# Tuning a nanobody against a CENP-V/GFA domain protein

The target is a CENP-V/GFA domain-containing protein from Pseudomonadota, and the sequence used here may be just one domain of it. The site combines a patch of beta strands with surrounding loops, including stretches near both ends of the chain.

Target sequence: MAFEANREMPPVVPCHCTQCRKWSGHFWAATSVAMADFRLVRDEGLRWFRASDTASRGFCALCGSSLSWKPDGRDRMSFSPGAVDGPTGLATGHHIFMDEAGDYCRVSDGTPHYPGDDEA

The binder is a 119-residue nanobody (VHH), starting from this sequence: EVQLQESGGGLVQAGGSLRLSCAASGRGSSFSVMGWFRQAPGKEREFVAEIRRHDGYAYYADSVKGRFTISRDNAKNTVYLQMNSLKPEDTAVYYCAAIRSIFGAFDYWGQGTQVTVSS

Computed backbone of the complex, before any changes:
């Protein structure tokens, strides 16, 4: 399963929170596009899991890939840049929830690191 | 508590320009995303524009692309909407809105400011 994103995408944000670590084994990183620009390759494997009262996670039931995050009412789709085939042109912008990162995780990429949310 | 305060609305002739401001204040008011929505009488609220704090990435509704510019001053915790080439169809109450963390939704809203574009 692959996403076709043909618009400029913002810098990638890795989330190190406990739910994201459990879902993807280390951290889950995402970029985004407007829903109107989100071109999903038609794939019968895409399924949605209700992650909370306010958001859902997309995954592939055929290959198990962790693919997307969709807050209710948001007109943007967050998705894994790893699901885009070929060069993306993206870079990591900053990390959130670093206080919850696994003890096996060290990040030395020179980007801002936030202990929790990136609000301040 | 967090407050979003809009200003700069008013009456303007078609083809004119107007600049809206929205100041965020209170604990936790350094929002990851700030933006603007609008609601015309009898219509549902619609997205206008948003901007990310960390990288300045901006996104616009198709109906305003090329005419409106969103910007923010992080030191003042303020977002701006420069509206050029205004049309009567732009008449609405404009709401400032914010997302606390990058993966959240617009959960914080201002009171709105009226923009009226006369033909």
């Amino acid at each position: 399963m692959a996403f076709e994103a043909n618009r400029e995408m913002p810098p990638v944000v890795p989330c190190h929170c406990t739910q994201c670590r459990k879902w993807s084994g280390h951290f889950w990183a995402a970029t985004s596009v407007a829903m109107a620009d989100f071109r999903l390759v038609r794939d019968e494997g895409l399924r949605w899991f209700r992650a909370s009262d306010t958001a859902s996670r997309g995954f592939c039931a055929l290959c198990g890939s962790s693919l997307s995050w969709k807050p209710d009412g948001r007109d943007r789709m967050s998705f894994s840049p790893g699901a885009v085939d070929g060069p993306t042109g993206l870079a990591t912008g900053h990390h959130i929830f670093m206080d919850e990162a696994g003890d096996y995780c060290r990040v030395s990429d020179g980007t801002p690191h936030y202990p929790g949310d990136d609000e301040a | 508590e967090v407050q979003l305060q809009e200003s700069g609305g008013g009456l303007v002739q078609a083809g004119g320009s107007l600049r809206l401001s929205c100041a965020a204040s209170g604990r936790g008011s350094s929002f990851s995303v700030m933006g603007w929505f609008r609601q015309a009488p009898g219509k549902e609220r619609e997205f206008v524009a948003e901007i990310r704090r960390h990288d300045g990435y901006a996104y616009y509704a198709d109906s305003v692309k090329g005419r409106f510019t969103i910007s923010r001053d992080n030191a003042k915790n303020t977002v701006y909407l420069q509206m050029n080439s205004l049309k009567p169809e732009d008449t609405a109450v404009y709401y400032c809105a914010a997302i606390r963390s990058i993966f959240g939704a617009f959960d914080y809203w201002g009171q709105g400011t009226q923009v009226t574009v006369s033909s």

All structures and binding effects here come from computation, and none from measurement. Numbering runs sequentially along each chain and follows no antibody scheme. Mutations are always in the binder.

In the starting model, CDR1 lies by the target's acidic tail, D117 to A120. CDR2 reaches the target's N-terminal loop, E8 to P11, as well as its R74, H94 and Y114. CDR3 meets the strands, target R74 and the tail.

## Step 1: R52M/F103L

R52M/F103L is expected to hurt badly. The variant cannot be placed reliably on the target, so only the old contacts offer clues. In CDR2, R52 rests against target P10 and hydrogen-bonds to the backbone of P11, a bond methionine cannot donate. In CDR3, F103 sits among target V13, A30, W69, S78 and I96, and leucine may fill this mostly hydrophobic pocket less well. Either loss could be responsible, and the starting design stays.

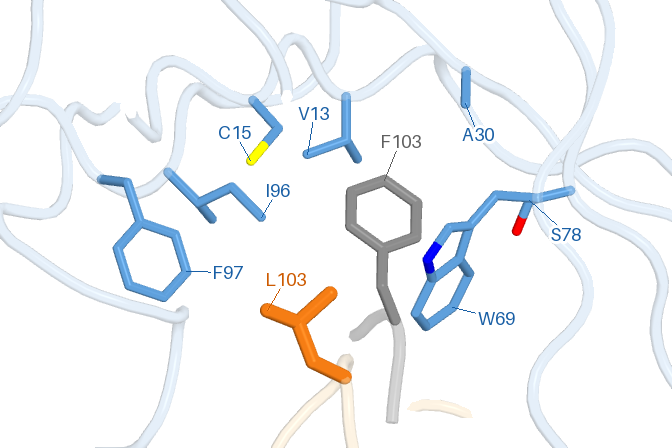
F103L among target V13, A30, W69 and I96, with the old side chain in gray, the new one in orange and target residues in blue. Only one of the repeated predictions is pictured each time, with dashes for its possible hydrogen bonds; the description keeps to bonds found in a majority of the models.

## Step 2: S30T/A105G

Predicted affinity falls with S30T/A105G. In CDR1, S30 touches target A120, whereas T30 touches E119. In CDR3, A105 only grazes target P71 and D72, and glycine keeps just the brush with P71. Binder Y57 gains a hydrogen bond to the target M9 backbone, and the backbones of binder I102 and G104 gain bonds to target R74, but I102 loses its bond to target D118. A shifted grip on the tail or a floppier CDR3 might explain the drop. Neither mutation is kept.

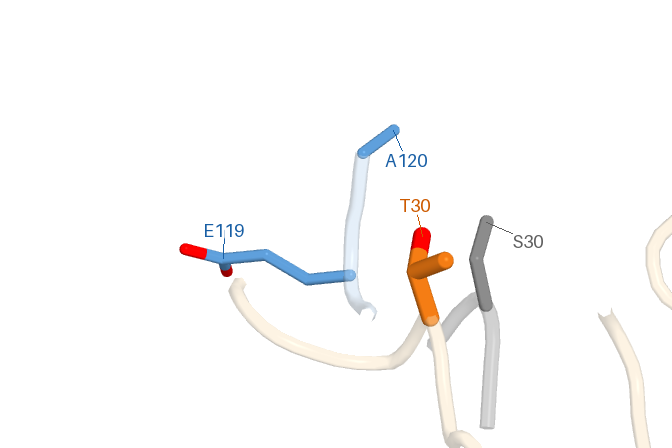
S30T beside target E119 and A120.

## Step 3: G28R

G28R is predicted to be helpful. Glycine at this CDR1 position makes no lasting contact, while arginine reaches target E119 and forms a salt bridge. A long, positive side chain is a natural partner for the acidic tail, and this one adds an interaction without displacing another. This becomes the best design so far.

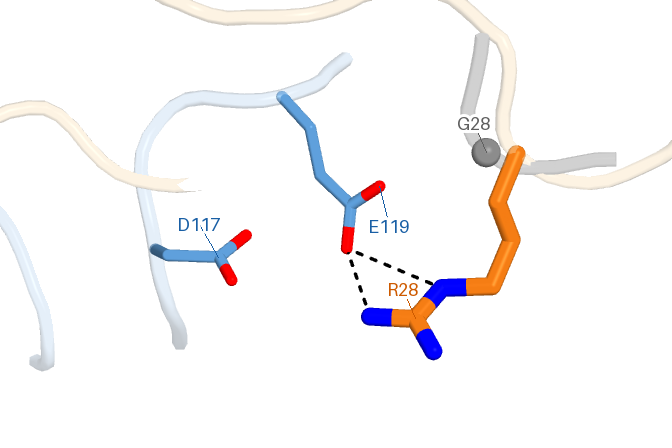
G28R near target D117 and E119.

## Step 4: S30R

Adding S30R leaves predicted affinity about where it was. Arginine touches target A120, as serine does, and forms no salt bridge. Being near the acidic tail is apparently not enough for a positive charge to pay off. S30 stays.

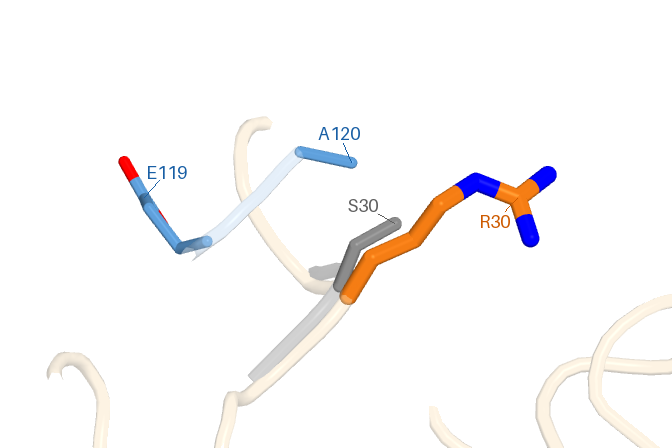
S30R next to target E119 and A120.

## Step 5: H54V/Y57F/S101N/I102V

The combination H54V/Y57F/S101N/I102V outperforms the best design so far in silico. In CDR2, V54 still nestles against target H94 and Y114, though without histidine's hydrogen bond to Y114. F57 likewise keeps the ring contact with target E8, M9 and P10 while giving up tyrosine's bond to the E8 backbone.

In CDR3, N101 adds a hydrogen bond to target D117, which serine only touched. V102 retains the contact and backbone bond with target D118, and adds contact with V13 and a backbone bond to R74. Elsewhere, binder R28 now also pairs with target D117, binder R53 bonds to target Y114 and binder S32 leans on target D118, while binder R100 loses its close packing with target E119.

A tighter network around the tail is a plausible reason for the gain, but no one mutation can claim it. All four are carried forward.

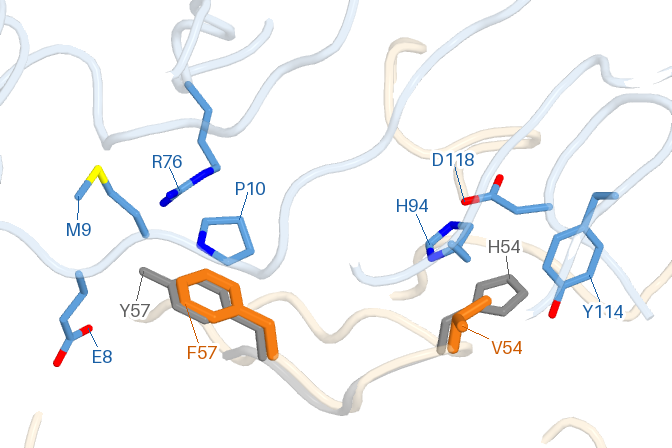
Y57F and H54V with target E8, M9, P10, H94 and Y114.

## Step 6: A105Y

A105Y is predicted to be harmless, but no real help. Tyrosine reaches target T54, whereas alanine just skims P71 and D72. This edge of the interface seems to have room for a large ring without rewarding it, so A105 remains.

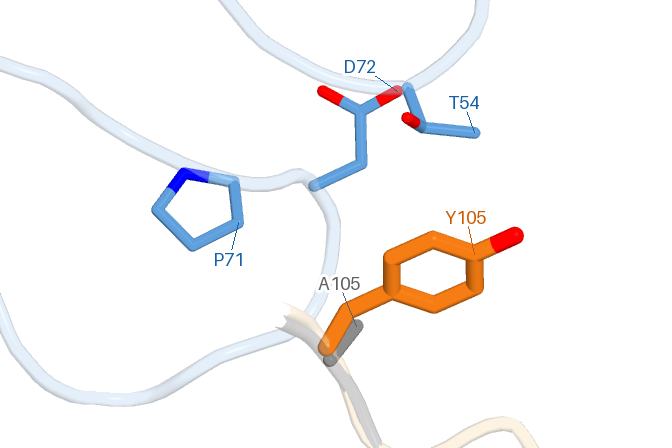
A105Y with target T54, P71 and D72.

## Step 7: R28K/F57E

With R28K/F57E, predicted affinity falls steeply, and no dependable binding mode emerges. R28 had salt bridges to target D117 and E119, and lysine keeps the charge but lacks arginine's broad guanidinium group. F57E looks the harsher change, since it replaces the ring covering target E8, M9 and P10 with a negative charge near E8. That is an inference, because the two are not separated. Both are dropped.

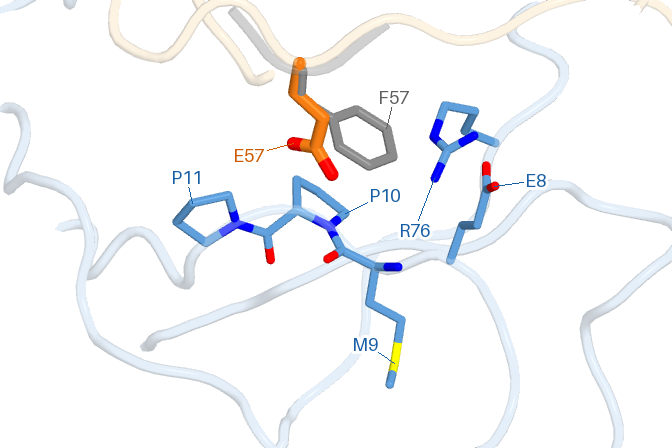
F57E, laid onto the earlier design's pose, by target E8, M9, P10 and R76.

## Step 8: F57P

F57P on its own is expected to hurt a great deal. Of the target's E8, M9 and P10, proline reaches only P10. The neighbors suffer too: binder R52 loses its bond to the target P11 backbone, V54 loses target Y114, and Y59 loses target A34. New contacts from binder Y59 to target E8 and binder R100 to target E119 do not compensate. The ring probably anchors CDR2, although proline's backbone constraint could add to the damage. F57 stays.

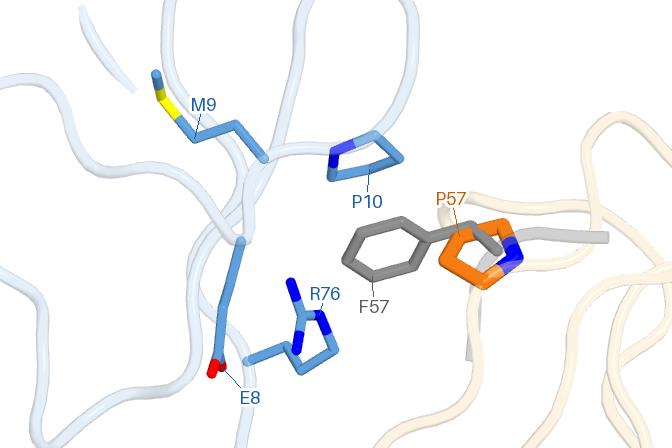
F57P beside target E8, M9 and P10.

## Step 9: S30N/V54I/F103M/G104S

S30N/V54I/F103M/G104S underperforms by a wide margin in silico, leaving no trustworthy model of the complex. It alters the contact of S30 with target A120 and enlarges V54 against target H94 and Y114. It also puts a flexible chain in place of F103, whose pocket by now includes target C15. Finally, G104 bonds to target R74 through its backbone, and serine may not suit the same loop geometry. Any of these could matter, and none is kept.

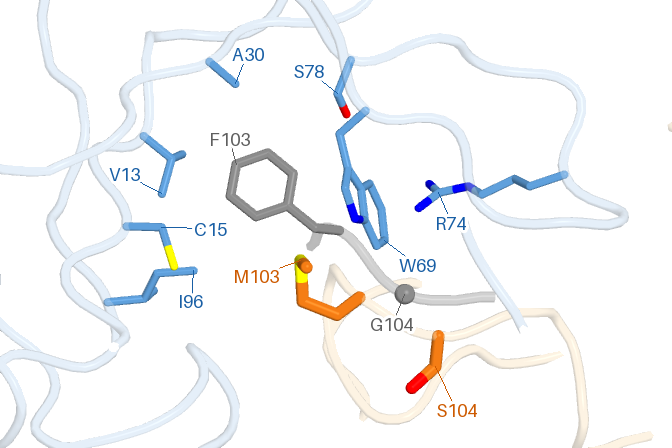
F103M and G104S with target V13, C15, W69, R74 and I96.

## Step 10: E50Y

E50Y is predicted to be severely harmful, with no convincing placement on the target. E50, in CDR2, forms a salt bridge with target R74. Tyrosine removes the countercharge and adds bulk beside an arginine that CDR3 also uses. This single mutation marks position 50 as sensitive, whether the cause is charge, crowding or both. Glutamate is retained.

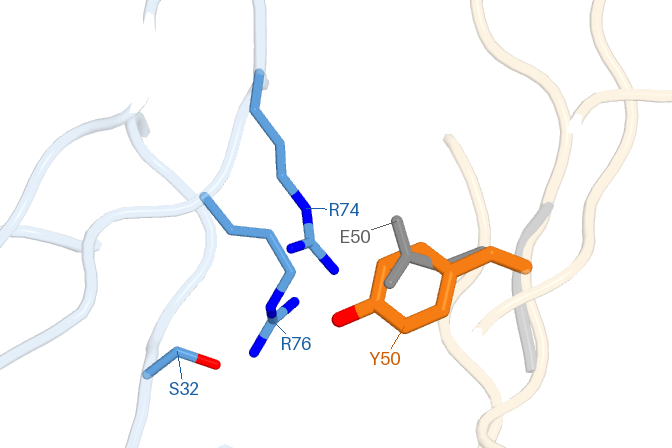
E50Y, laid onto the earlier design's pose, near target S32, R74 and R76.

## Step 11: A58K/D107A

Predicted affinity rises with A58K/D107A. Neither original residue has a steady target contact. Afterwards, K58 in CDR2 only brushes target E8, A107 in CDR3 still makes no steady contact, and binder F57 picks up target R76. These contacts explain little. Both mutations make the binder more positive, which may suit a site rich in acidic residues. The pair joins the best design so far.

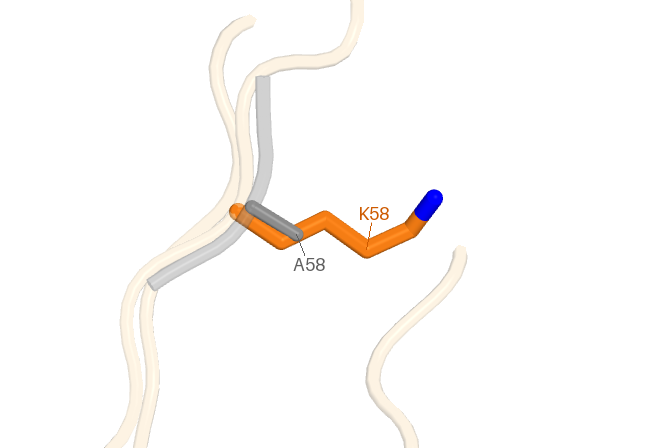
A58K, with no target residue close enough to be drawn.

## Step 12: V54Y/F57Y/N101S/V102I

V54Y/F57Y/N101S/V102I is expected to hurt substantially. Three of these restore starting residues. Y57 still covers target E8, M9 and P10 but loses R76, S101 loses the hydrogen bond to target D117, and I102 loses target V13. The newcomer, Y54, touches target H94 but no longer Y114.

Binder R53 also trades its bond to target Y114 for one to the E119 backbone, while binder S30 and S32 lose their packing against the tail. Tyrosine may be too large at 54, but the reversions could equally be at fault. The set is discarded.

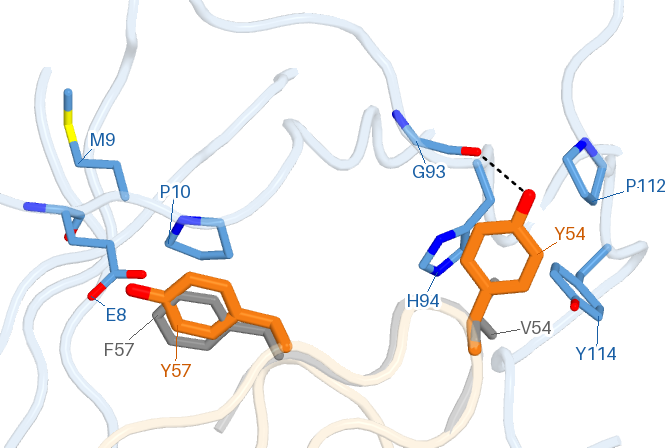
F57Y and V54Y with target E8, M9, P10, H94 and Y114.

## Step 13: R28I/S30V/V33A/D55L

A large drop in predicted affinity follows R28I/S30V/V33A/D55L, and the modelled complex becomes unreliable. Isoleucine cannot replace the salt bridges from R28 to target D117 and E119, which undoes the kind of gain seen in step 3. The other mutations affect S30, now bonded backbone to backbone with target A120, V33, which grazes target R74, and D55, which rests against target P11. Their shares are unknown, and all four are left behind.

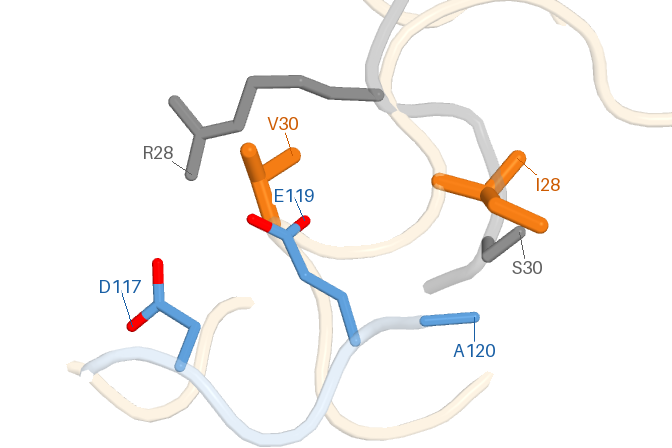
S30V and R28I, laid onto the earlier design's pose, by target D117, E119 and A120.

## Step 14: V102P

V102P makes little difference in silico. Proline keeps the backbone bond to target R74 and the contact with D118. It loses target V13 and, having no amide hydrogen, the backbone bond to D118. Contact with target D118 also passes from binder S32 to binder V54. The lost interactions may be dispensable, or a stiffer loop may offset them. V102 stays.

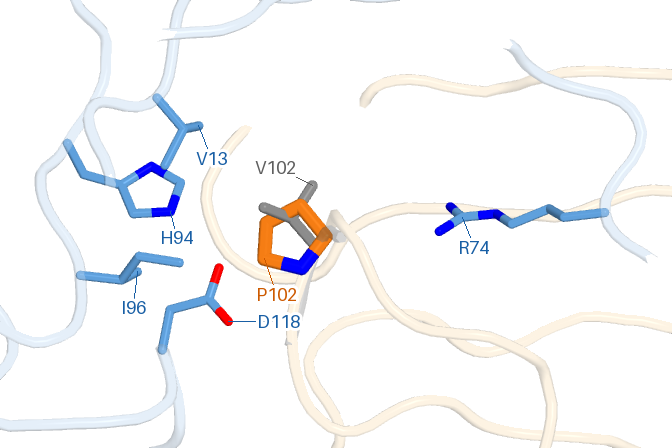
V102P among target V13, R74 and D118.

## Step 15: Y59H

Y59H is expected to help. At this point Y59, in CDR2, touches target A34, D75 and R76 and hydrogen-bonds to D75. Histidine keeps all of that and adds bonds to the D75 backbone and to R76. Its smaller ring can both donate and accept hydrogen bonds, which probably suits this polar spot. Framework residue F47 also gains contact with target D75, and binder F106 with target R74. H59 is carried forward.

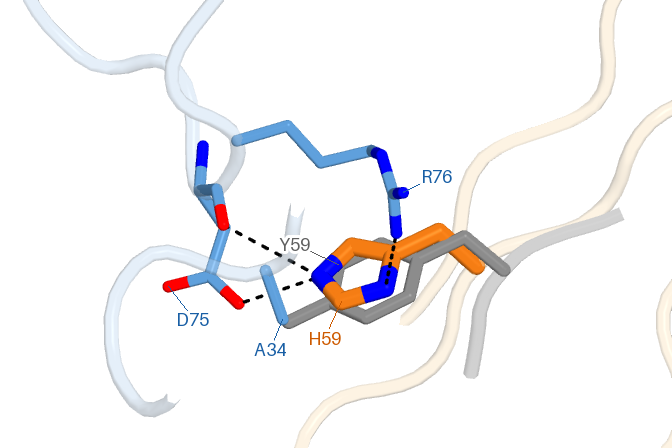
Y59H against target A34, D75 and R76.

## Step 16: H59K/F103Y

H59K/F103Y underperforms heavily in silico and yields no credible binding mode. Lysine cannot reproduce histidine's mix of donor and acceptor, and it brings a positive charge near target R76. Tyrosine would push a hydroxyl into the largely nonpolar pocket around target V13, C15, W69 and I96. Either could be costly, so H59 and F103 both remain.

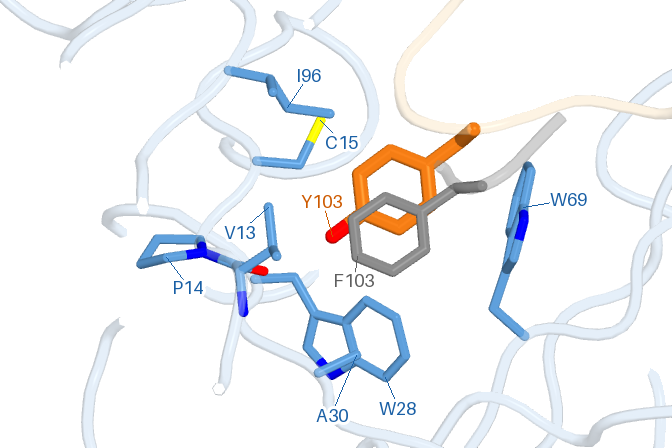
F103Y, laid onto the earlier design's pose, among target V13, C15, W69 and I96.

## Step 17: S30Y/F57A

Predicted affinity falls sharply with S30Y/F57A, and the variant's position on the target is uncertain. Tyrosine adds bulk where S30 meets target A120, though the large arginine was tolerated there earlier. Alanine removes the ring that contacts target E8, M9, P10 and R76. Given step 8, that is the likelier cause, but it is not isolated here. Neither mutation is kept.

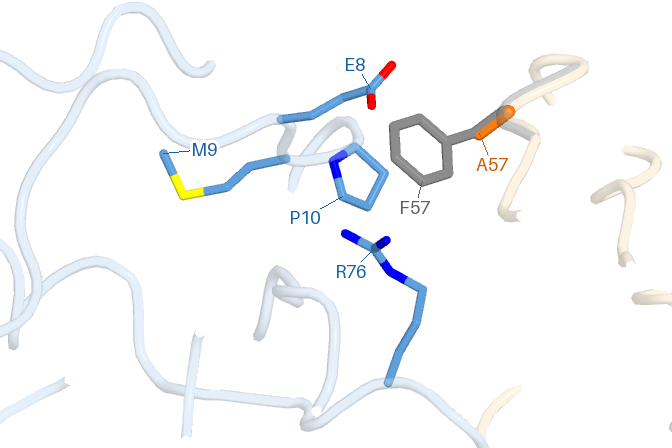
F57A, laid onto the earlier design's pose, near target E8, M9, P10 and R76.

## The resulting design

The best design overall is the one from step 15, carrying G28R/H54V/Y57F/A58K/Y59H/S101N/I102V/D107A. It far outperforms the starting nanobody in silico, and its interface is modelled with confidence.

Final sequence: EVQLQESGGGLVQAGGSLRLSCAASGRRSSFSVMGWFRQAPGKEREFVAEIRRVDGFKHYADSVKGRFTISRDNAKNTVYLQMNSLKPEDTAVYYCAAIRNVFGAFAYWGQGTQVTVSS

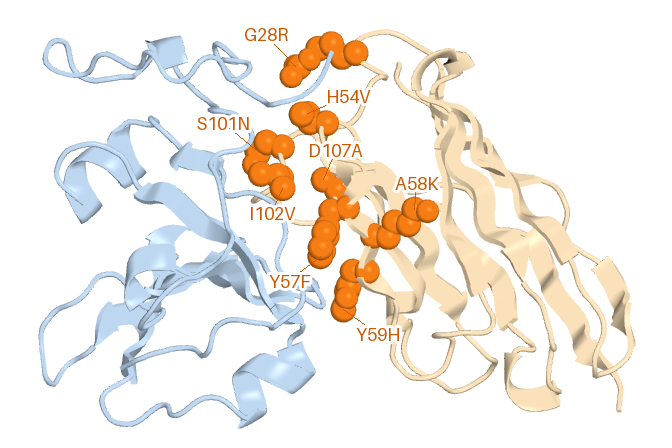
The whole final complex, with the target in pale blue, the binder in pale orange and side chains that differ from the start as orange spheres.

## What this target wants from a binder

The predictions favor arginine at binder position 28 for the acidic tail, glutamate at 50 for target R74, an aromatic ring at 57 over the N-terminal loop, and histidine at 59 for target D75 and R76. Each has support from a single mutation. Phenylalanine at 103 also looks central, filling the pocket by target W69. Every variant replacing it fares much worse in the models, though each carries other mutations too.

V54 against target H94 and Y114, N101 bonding to target D117, V102 beside target V13, and the more positive K58/A107 pair are favored only as members of groups. The binder's backbone at 102 to 104 also holds target R74 and W69, so the shape of CDR3 probably matters.

The predictions argue against removing the ring at 57, putting a bulky neutral residue at 50, or stripping the charge from 28. Arginine at 30, proline at 102 and tyrosine at 105 are tolerated, but offer no expected gain.